Student: The target is ribose 5-phosphate isomerase from Clostridium, possibly just one domain: MYNADKYKKIIDIICSIKGIDENELCKILKDKDLKYLLFLFLKKYKCDNLERISRDFFINNKKVVNYNFRKAQEKLLINSQFREIYFEIEKEIEK

The starting binder is a nanobody: QVQLQESGGGLVQAGGSLRLSCAASGNITDSFYFGWYRQAPGKEREFVAAILDDGRIIYADSVKGRFTISRDNAKNTVYLQMNSLKPEDTAVYYCASIMIPYWGQGTQVTVSS

Predicted structure:
């Protein structure tokens, strides 16, 4: 099943964690944990189309996306609190 | 479902070595990532080592230089070679998949002084 609709759901859920308004998406990138969660889920649900990411987050370099994904994977491995947050969000996305 | 089975734990004197194995079985259709975690009595579970599907290997600082993780893809098995063991390494060691929480039941490692 193709996952085009998950993009908005991922962003909405991440914004809700810190009360970020949809007009304030740049705040996701300024919070390291939210940024990492964003890239983990965009990659997981194959919603990491560079066109959409560049439009909403002004990141038009695939190397930046991949770098942040790699750093997010490392934190997911090491940090138990970050892992708990990740799995809570995953449950919300899968509803 | 993937099943994870740890083995290789036991009692060893400080300075000794053990080799843990984690065999994956069940309906495996995709590659997956492996990690080792441990939990000592009265402590939180902590990360030990992982090998990622892109070949990166990551160690906790407390085990760098003493532990080596490796993977045999043909057998769907991950190994943790533990050298220069210390009493502080005493814990139940768990194998887990990083992207989906597939768990083993754990294997006890006890390091005596």

Where do they meet?

Tutor: On a helical surface. Numbering each chain sequentially, binder Phe47, Ala50, Leu52, Ile58 and Ile98 surround target Leu77, whose backbone hydrogen-bonds to binder Tyr37. None of these binders has been made or tested; structures and outcomes alike are computed. Each mutant is compared with the template, the best design so far.

Student: Binder Pro101, in CDR3, rests on target Phe87. Does P101G cost us any binding?

Tutor: No, it gains predicted binding and becomes the template. Glycine makes no steady contact, but binder Met99 now reaches target Leu76. Removing the rigid proline may let the loop settle.

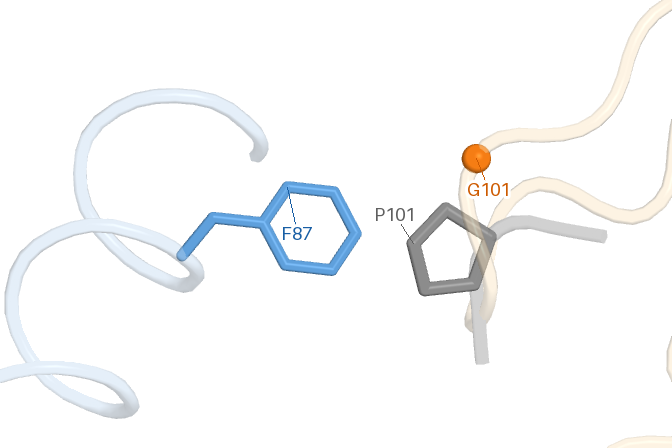
P101G near target Phe87, with the old side chain gray, the new orange and target residues blue. In every panel, a dashed line is a polar contact in that particular model; some don't hold up in repeat predictions, and the text doesn't count them.

Student: Ile58 in CDR2 touches target Glu74; Ile98 in CDR3 touches target Leu77 and Arg83. True or false: the I58V/I98Y mutant would outperform the template.

Tutor: False, it is predicted to underperform badly. No reliable pose emerges, so crowding by tyrosine is only a guess.

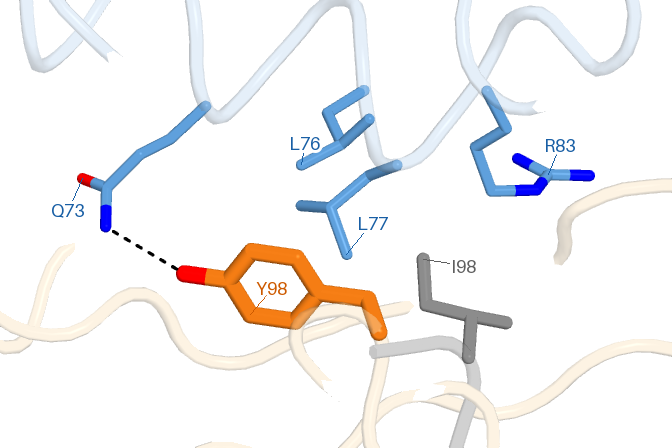
I98Y near target Gln73, Leu76, Leu77 and Arg83.

Student: Asp53 in CDR2 has no steady partner, while Ile98 meets target Leu77 and Arg83. Could D53T with I98V give a tighter hold?

Tutor: No, the modelled hold is looser. Thr53 finds no lasting contact, and Val98 keeps only target Arg83. Valine may be too short, though the substitutions aren't separated here.

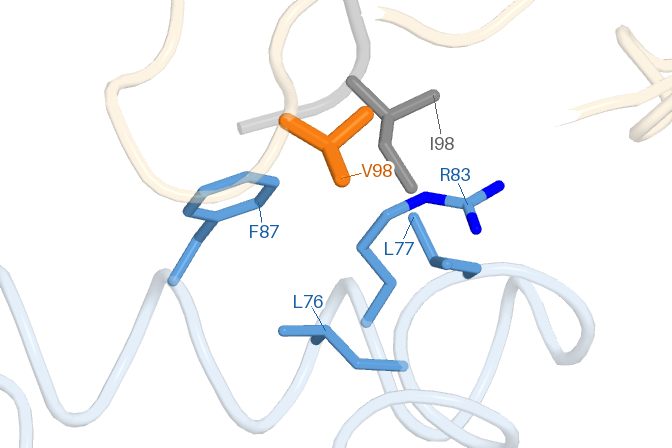
I98V near target Leu76, Leu77, Arg83 and Phe87.

Student: Tyr33 in CDR1 lacks a steady contact, and Ile58 lies against target Glu74. Do Y33P and I58L push affinity up or down?

Tutor: Up, by prediction, and both join the template. Pro33 meets target Gln73 and Leu77, while Leu58 stays on Glu74. Binder Asp53 replaces Arg56 in hydrogen-bonding to target Gln73, Leu52 gains target Arg70, and Met99 trades packing on target Tyr86 for Lys43. Compact proline may let the loops seat better, but neither substitution earns sole credit.

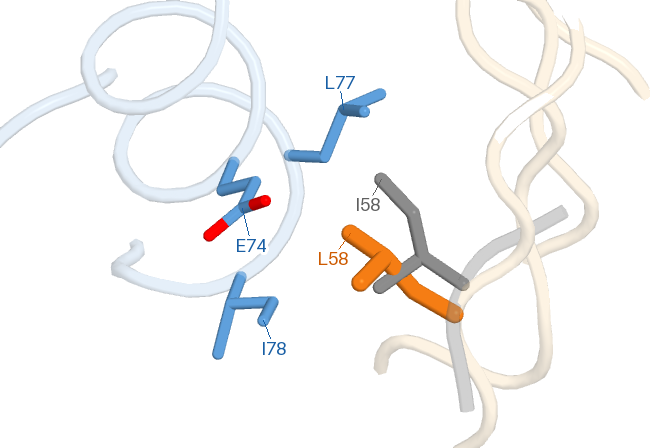
I58L near target Glu74, Leu77 and Ile78.

Student: Leu52 in CDR2 presses against target Arg70 and Gln73. Does L52S cost us anything?

Tutor: Yes, a great deal of predicted binding. Serine makes no steady contact, binder Pro33 and Asp53 lose target Gln73, and Met99 loses target Lys43. Leucine's nonpolar bulk probably braces the surrounding interface.

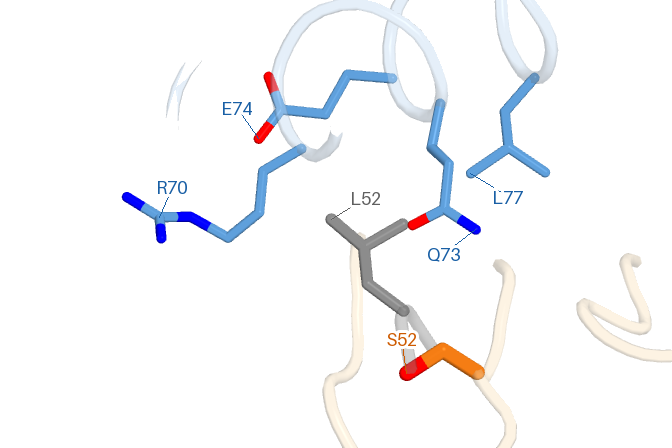
L52S near target Arg70, Gln73, Glu74 and Leu77.

Student: Asp54 in CDR2 grazes target Arg70. Met99 in CDR3 nestles among target Leu40, Lys43, Lys44, Phe69 and Leu76, its backbone hydrogen-bonding to Lys44 and Tyr86. True or false: D54N with M99K would beat the template.

Tutor: False, computed binding is far weaker. Asn54 still grazes target Arg70, which Leu52 loses, and Lys99 merely brushes target Lys44. A greasy pocket edged with lysines probably disfavors another positive charge.

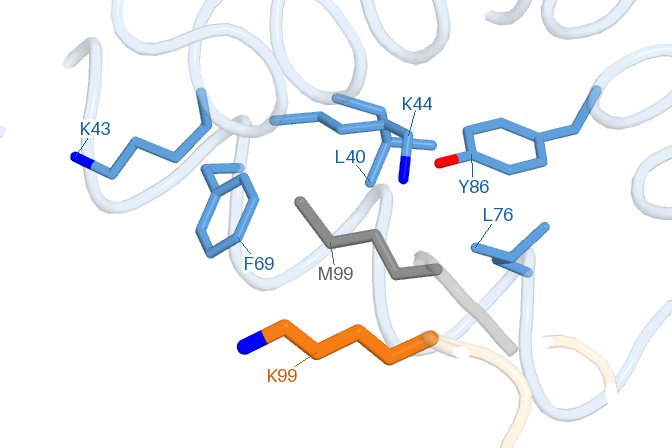
M99K near target Leu40, Lys43, Lys44, Phe69 and Leu76.

Student: In CDR2, Ala50 touches target Leu77, and Arg56 lies against the similarly charged target Arg70. Could A50T with R56A tighten the hold?

Tutor: No, a looser hold is expected. Thr50 keeps target Leu77, but Ala56 scarcely reaches Arg70. Binder Phe32 gains target Lys44, while Leu52 loses target Gln73. Lost packing may outweigh the relief from repulsion, or threonine may fit poorly.

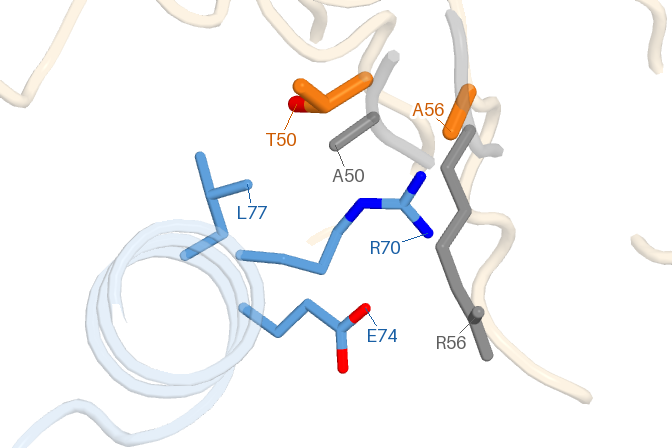
R56A and A50T near target Arg70, Glu74 and Leu77.

Student: Leu58 touches target Glu74, and Met99 fills its pocket. Which way do L58H and M99W push affinity?

Tutor: Sharply down, in the prediction. His58 adds target Ile78, but Leu52 loses target Arg70. Trp99 lies against target Leu40, Phe69 and Tyr86, giving up packing on Lys43, Lys44 and Leu76 and the hydrogen bond to Tyr86. Its rigid rings likely cannot bend into the pocket as methionine does.

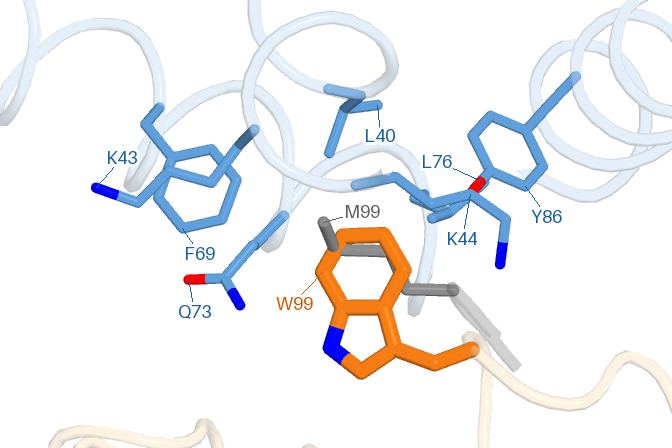
M99W near target Leu40, Lys44, Phe69 and Tyr86.

Student: Phe34 in CDR1 has no steady target contact, and Asp53 hydrogen-bonds to target Gln73. Do F34M and D53T cost any binding?

Tutor: No, predicted binding improves, and both enter the template. Thr53 touches target Phe69 and bonds to Gln73 through side chain and backbone, although Leu52 loses target Arg70. Met34 makes no steady contact but could help indirectly. Thr53 found no partner earlier, so its surroundings seem to matter.

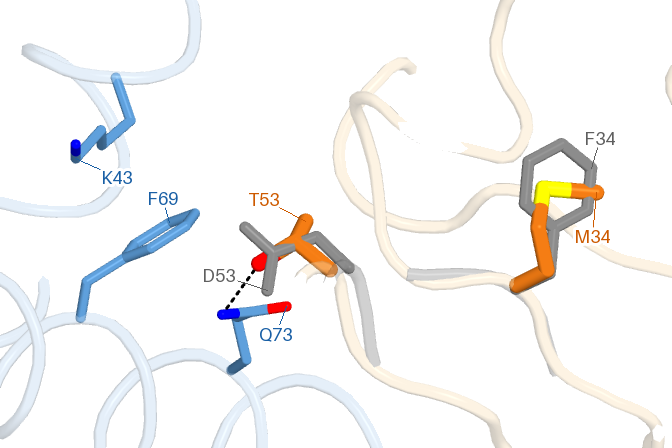
D53T and F34M with target Lys43, Phe69 and Gln73.

Student: Leu58 meets target Glu74, and Ile98 now meets target Leu76, Arg83 and Phe87. True or false: L58R with I98T would outperform the template.

Tutor: False, it is predicted to fall far behind. Arg58 forms a salt bridge with target Glu74 but approaches positive Arg70. Thr98 keeps only target Arg83; binder Phe47 loses target Leu77, while Leu52 regains target Arg70. The salt bridge apparently cannot repay the lost nonpolar packing.

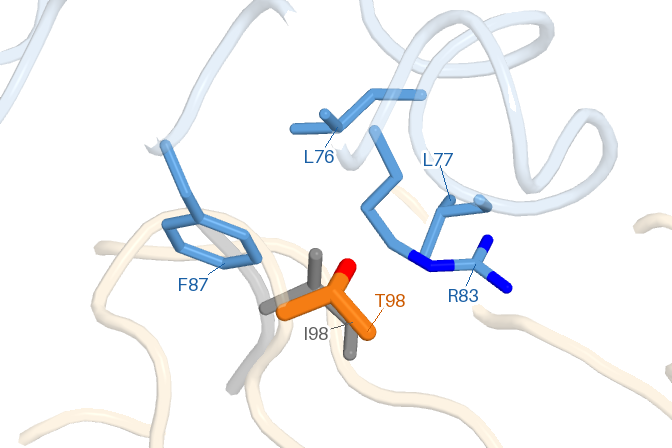
I98T near target Leu76, Leu77, Arg83 and Phe87.

Student: Pro33 sits against target Gln73 and Leu77. Could P33H give a tighter hold?

Tutor: No, the computed hold loosens. His33 keeps only target Leu77, which Ala50 loses, and Thr53 loses target Phe69 and its backbone bond to Gln73. Binder Arg56 gains polar links to target Arg70, Gln73 and Glu74, so histidine seems to shift the binder into a poorer fit.

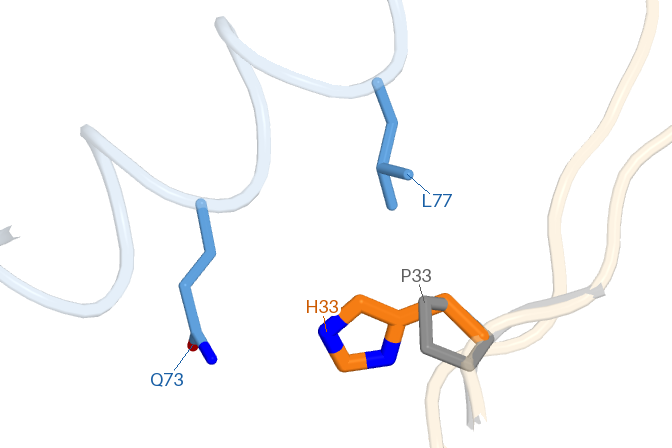
P33H near target Gln73 and Leu77, with the old binder laid onto the new pose.

Student: Met99 occupies the pocket around target Leu40 and Phe69. I'd welcome your opinion on whether M99F moves affinity up or down.

Tutor: Down, as modelled. Phe99 lies on target Gln73, Leu76 and Leu77 instead, without the backbone bonds. Binder Pro33 and Thr53 lose contacts, though Arg56 bonds to target Gln73 and Glu74. The pocket appears to need flexibility as well as hydrophobicity.

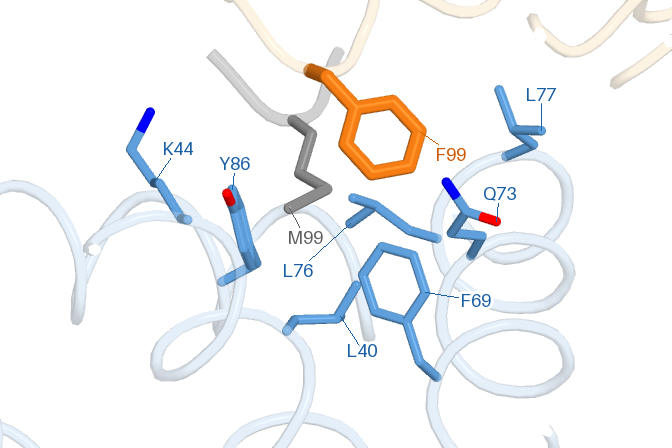
M99F near target Leu40, Phe69, Gln73, Leu76 and Leu77.

Student: Arg56 leans on target Arg70, and Gly101 skims target Phe87. Does R56H with G101E cost us anything?

Tutor: No cost; predicted binding holds, and the template stays. His56 brushes target Arg70 and Glu74, while Glu101 rests on target Phe87 near negative Glu90. Packing and repulsion removed at one position may be balanced by their arrival at the other.

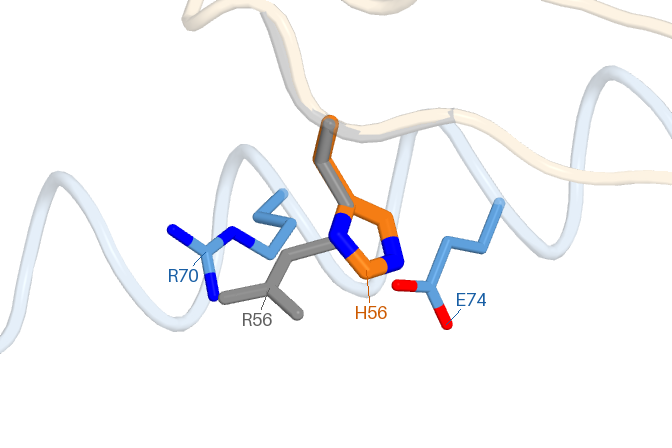
R56H near target Arg70 and Glu74.

Student: Thr53 engages target Phe69 and Gln73, and Ile100 in CDR3 grazes target Lys44. True or false: T53M with I100Y would beat the template.

Tutor: False, a near tie is predicted, so neither is kept. Met53 retains target Phe69 and the backbone bond to Gln73, and adds Lys43. Tyr100 settles on target Lys44 and Leu52 on target Arg70, but Met99 loses target Leu40 and Lys43. Gains and losses plausibly cancel.

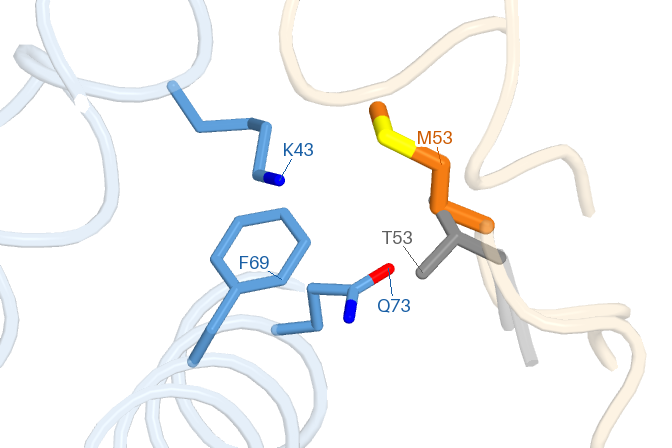
T53M near target Lys43, Phe69 and Gln73.

Student: Asp54 only brushes target Arg70, as Gly101 does target Phe87. Could D54T with G101Y tighten the hold?

Tutor: No, a much looser hold is expected. Thr54 has no steady partner, and Tyr101 lies on target Phe87. Binder Arg56 pairs with target Glu74, but Pro33 loses target Gln73, and Thr53 loses target Phe69 and its backbone bond. Either substitution might displace the loops.

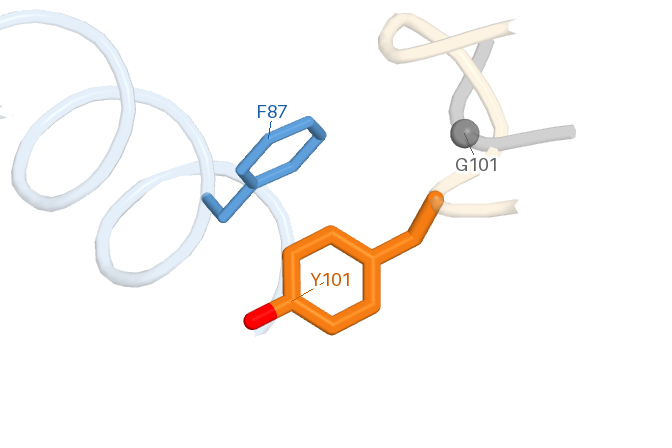
G101Y near target Phe87.

Student: Thr53 touches target Phe69 and hydrogen-bonds to Gln73. Does T53Y send affinity up or down?

Tutor: Far down, by prediction. Tyr53 touches both residues but forms no hydrogen bond to them. Its ring probably prevents the backbone bond that methionine preserves.

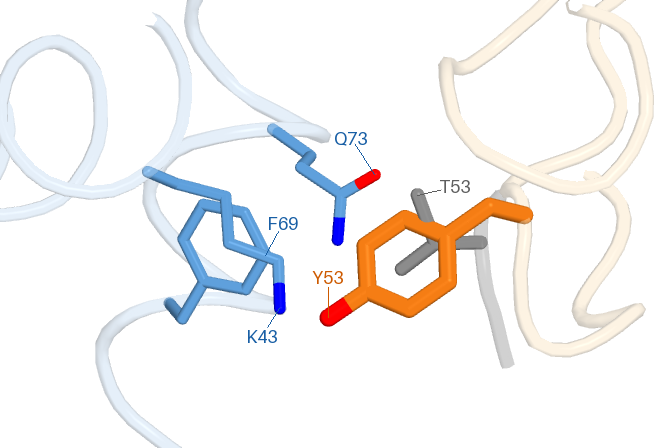
T53Y near target Lys43, Phe69 and Gln73.

Student: Ile98 contacts target Leu76, Arg83 and Phe87. Does I98V alone cost any binding?

Tutor: Yes, predicted binding drops. Val98 keeps target Leu76 and Arg83 but exchanges Phe87 for Leu77. Isoleucine's extra carbon likely fills this patch better, consistent with the earlier valine mutant.

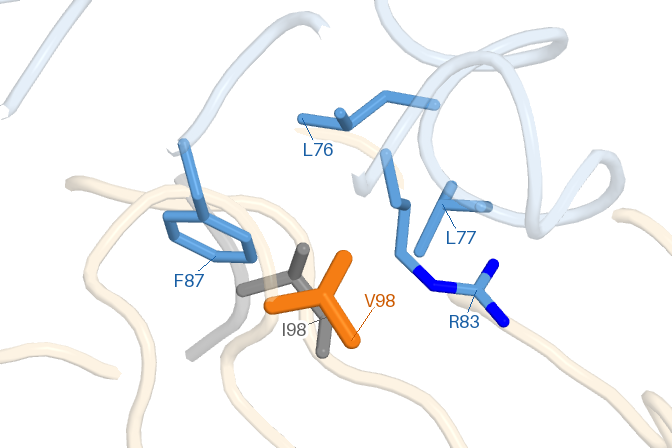
I98V beside target Leu76, Leu77, Arg83 and Phe87.

Student: Which design comes out best?

Tutor: The one carrying Y33P, F34M, D53T, I58L and P101G, predicted to bind far better than the start: QVQLQESGGGLVQAGGSLRLSCAASGNITDSFPMGWYRQAPGKEREFVAAILTDGRILYADSVKGRFTISRDNAKNTVYLQMNSLKPEDTAVYYCASIMIGYWGQGTQVTVSS

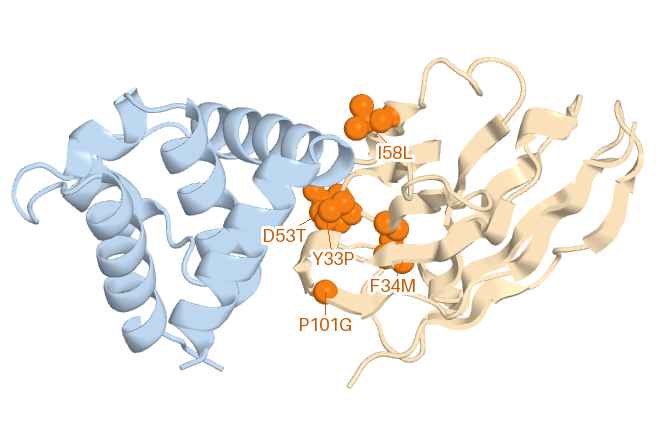
The final complex, target pale blue and binder pale orange, with side chains that differ from the start as orange spheres.

Student: So what does this target want from a binder?

Tutor: The predictions favor closely fitted nonpolar side chains: flexible Met99 in the pocket by target Leu40 and Phe69, Ile98 across target Leu76, Arg83 and Phe87, and Leu52 against target Gln73. Binder Pro33, Phe47 and Ala50 enclose target Leu77, with Tyr37 bonding to its backbone and Leu58 beside target Glu74. They also favor a backbone hydrogen bond from binder position 53 to target Gln73, which threonine or methionine allows, and glycine over proline at 101.

In the binder, they argue against aromatic rings at 53 or 99, lysine at 99, histidine at 33, and smaller side chains at 52 or 98, though some of that evidence comes from paired substitutions. No mutant that adds a salt bridge to target Glu74 improves predicted binding, so preserving the packing appears to come first.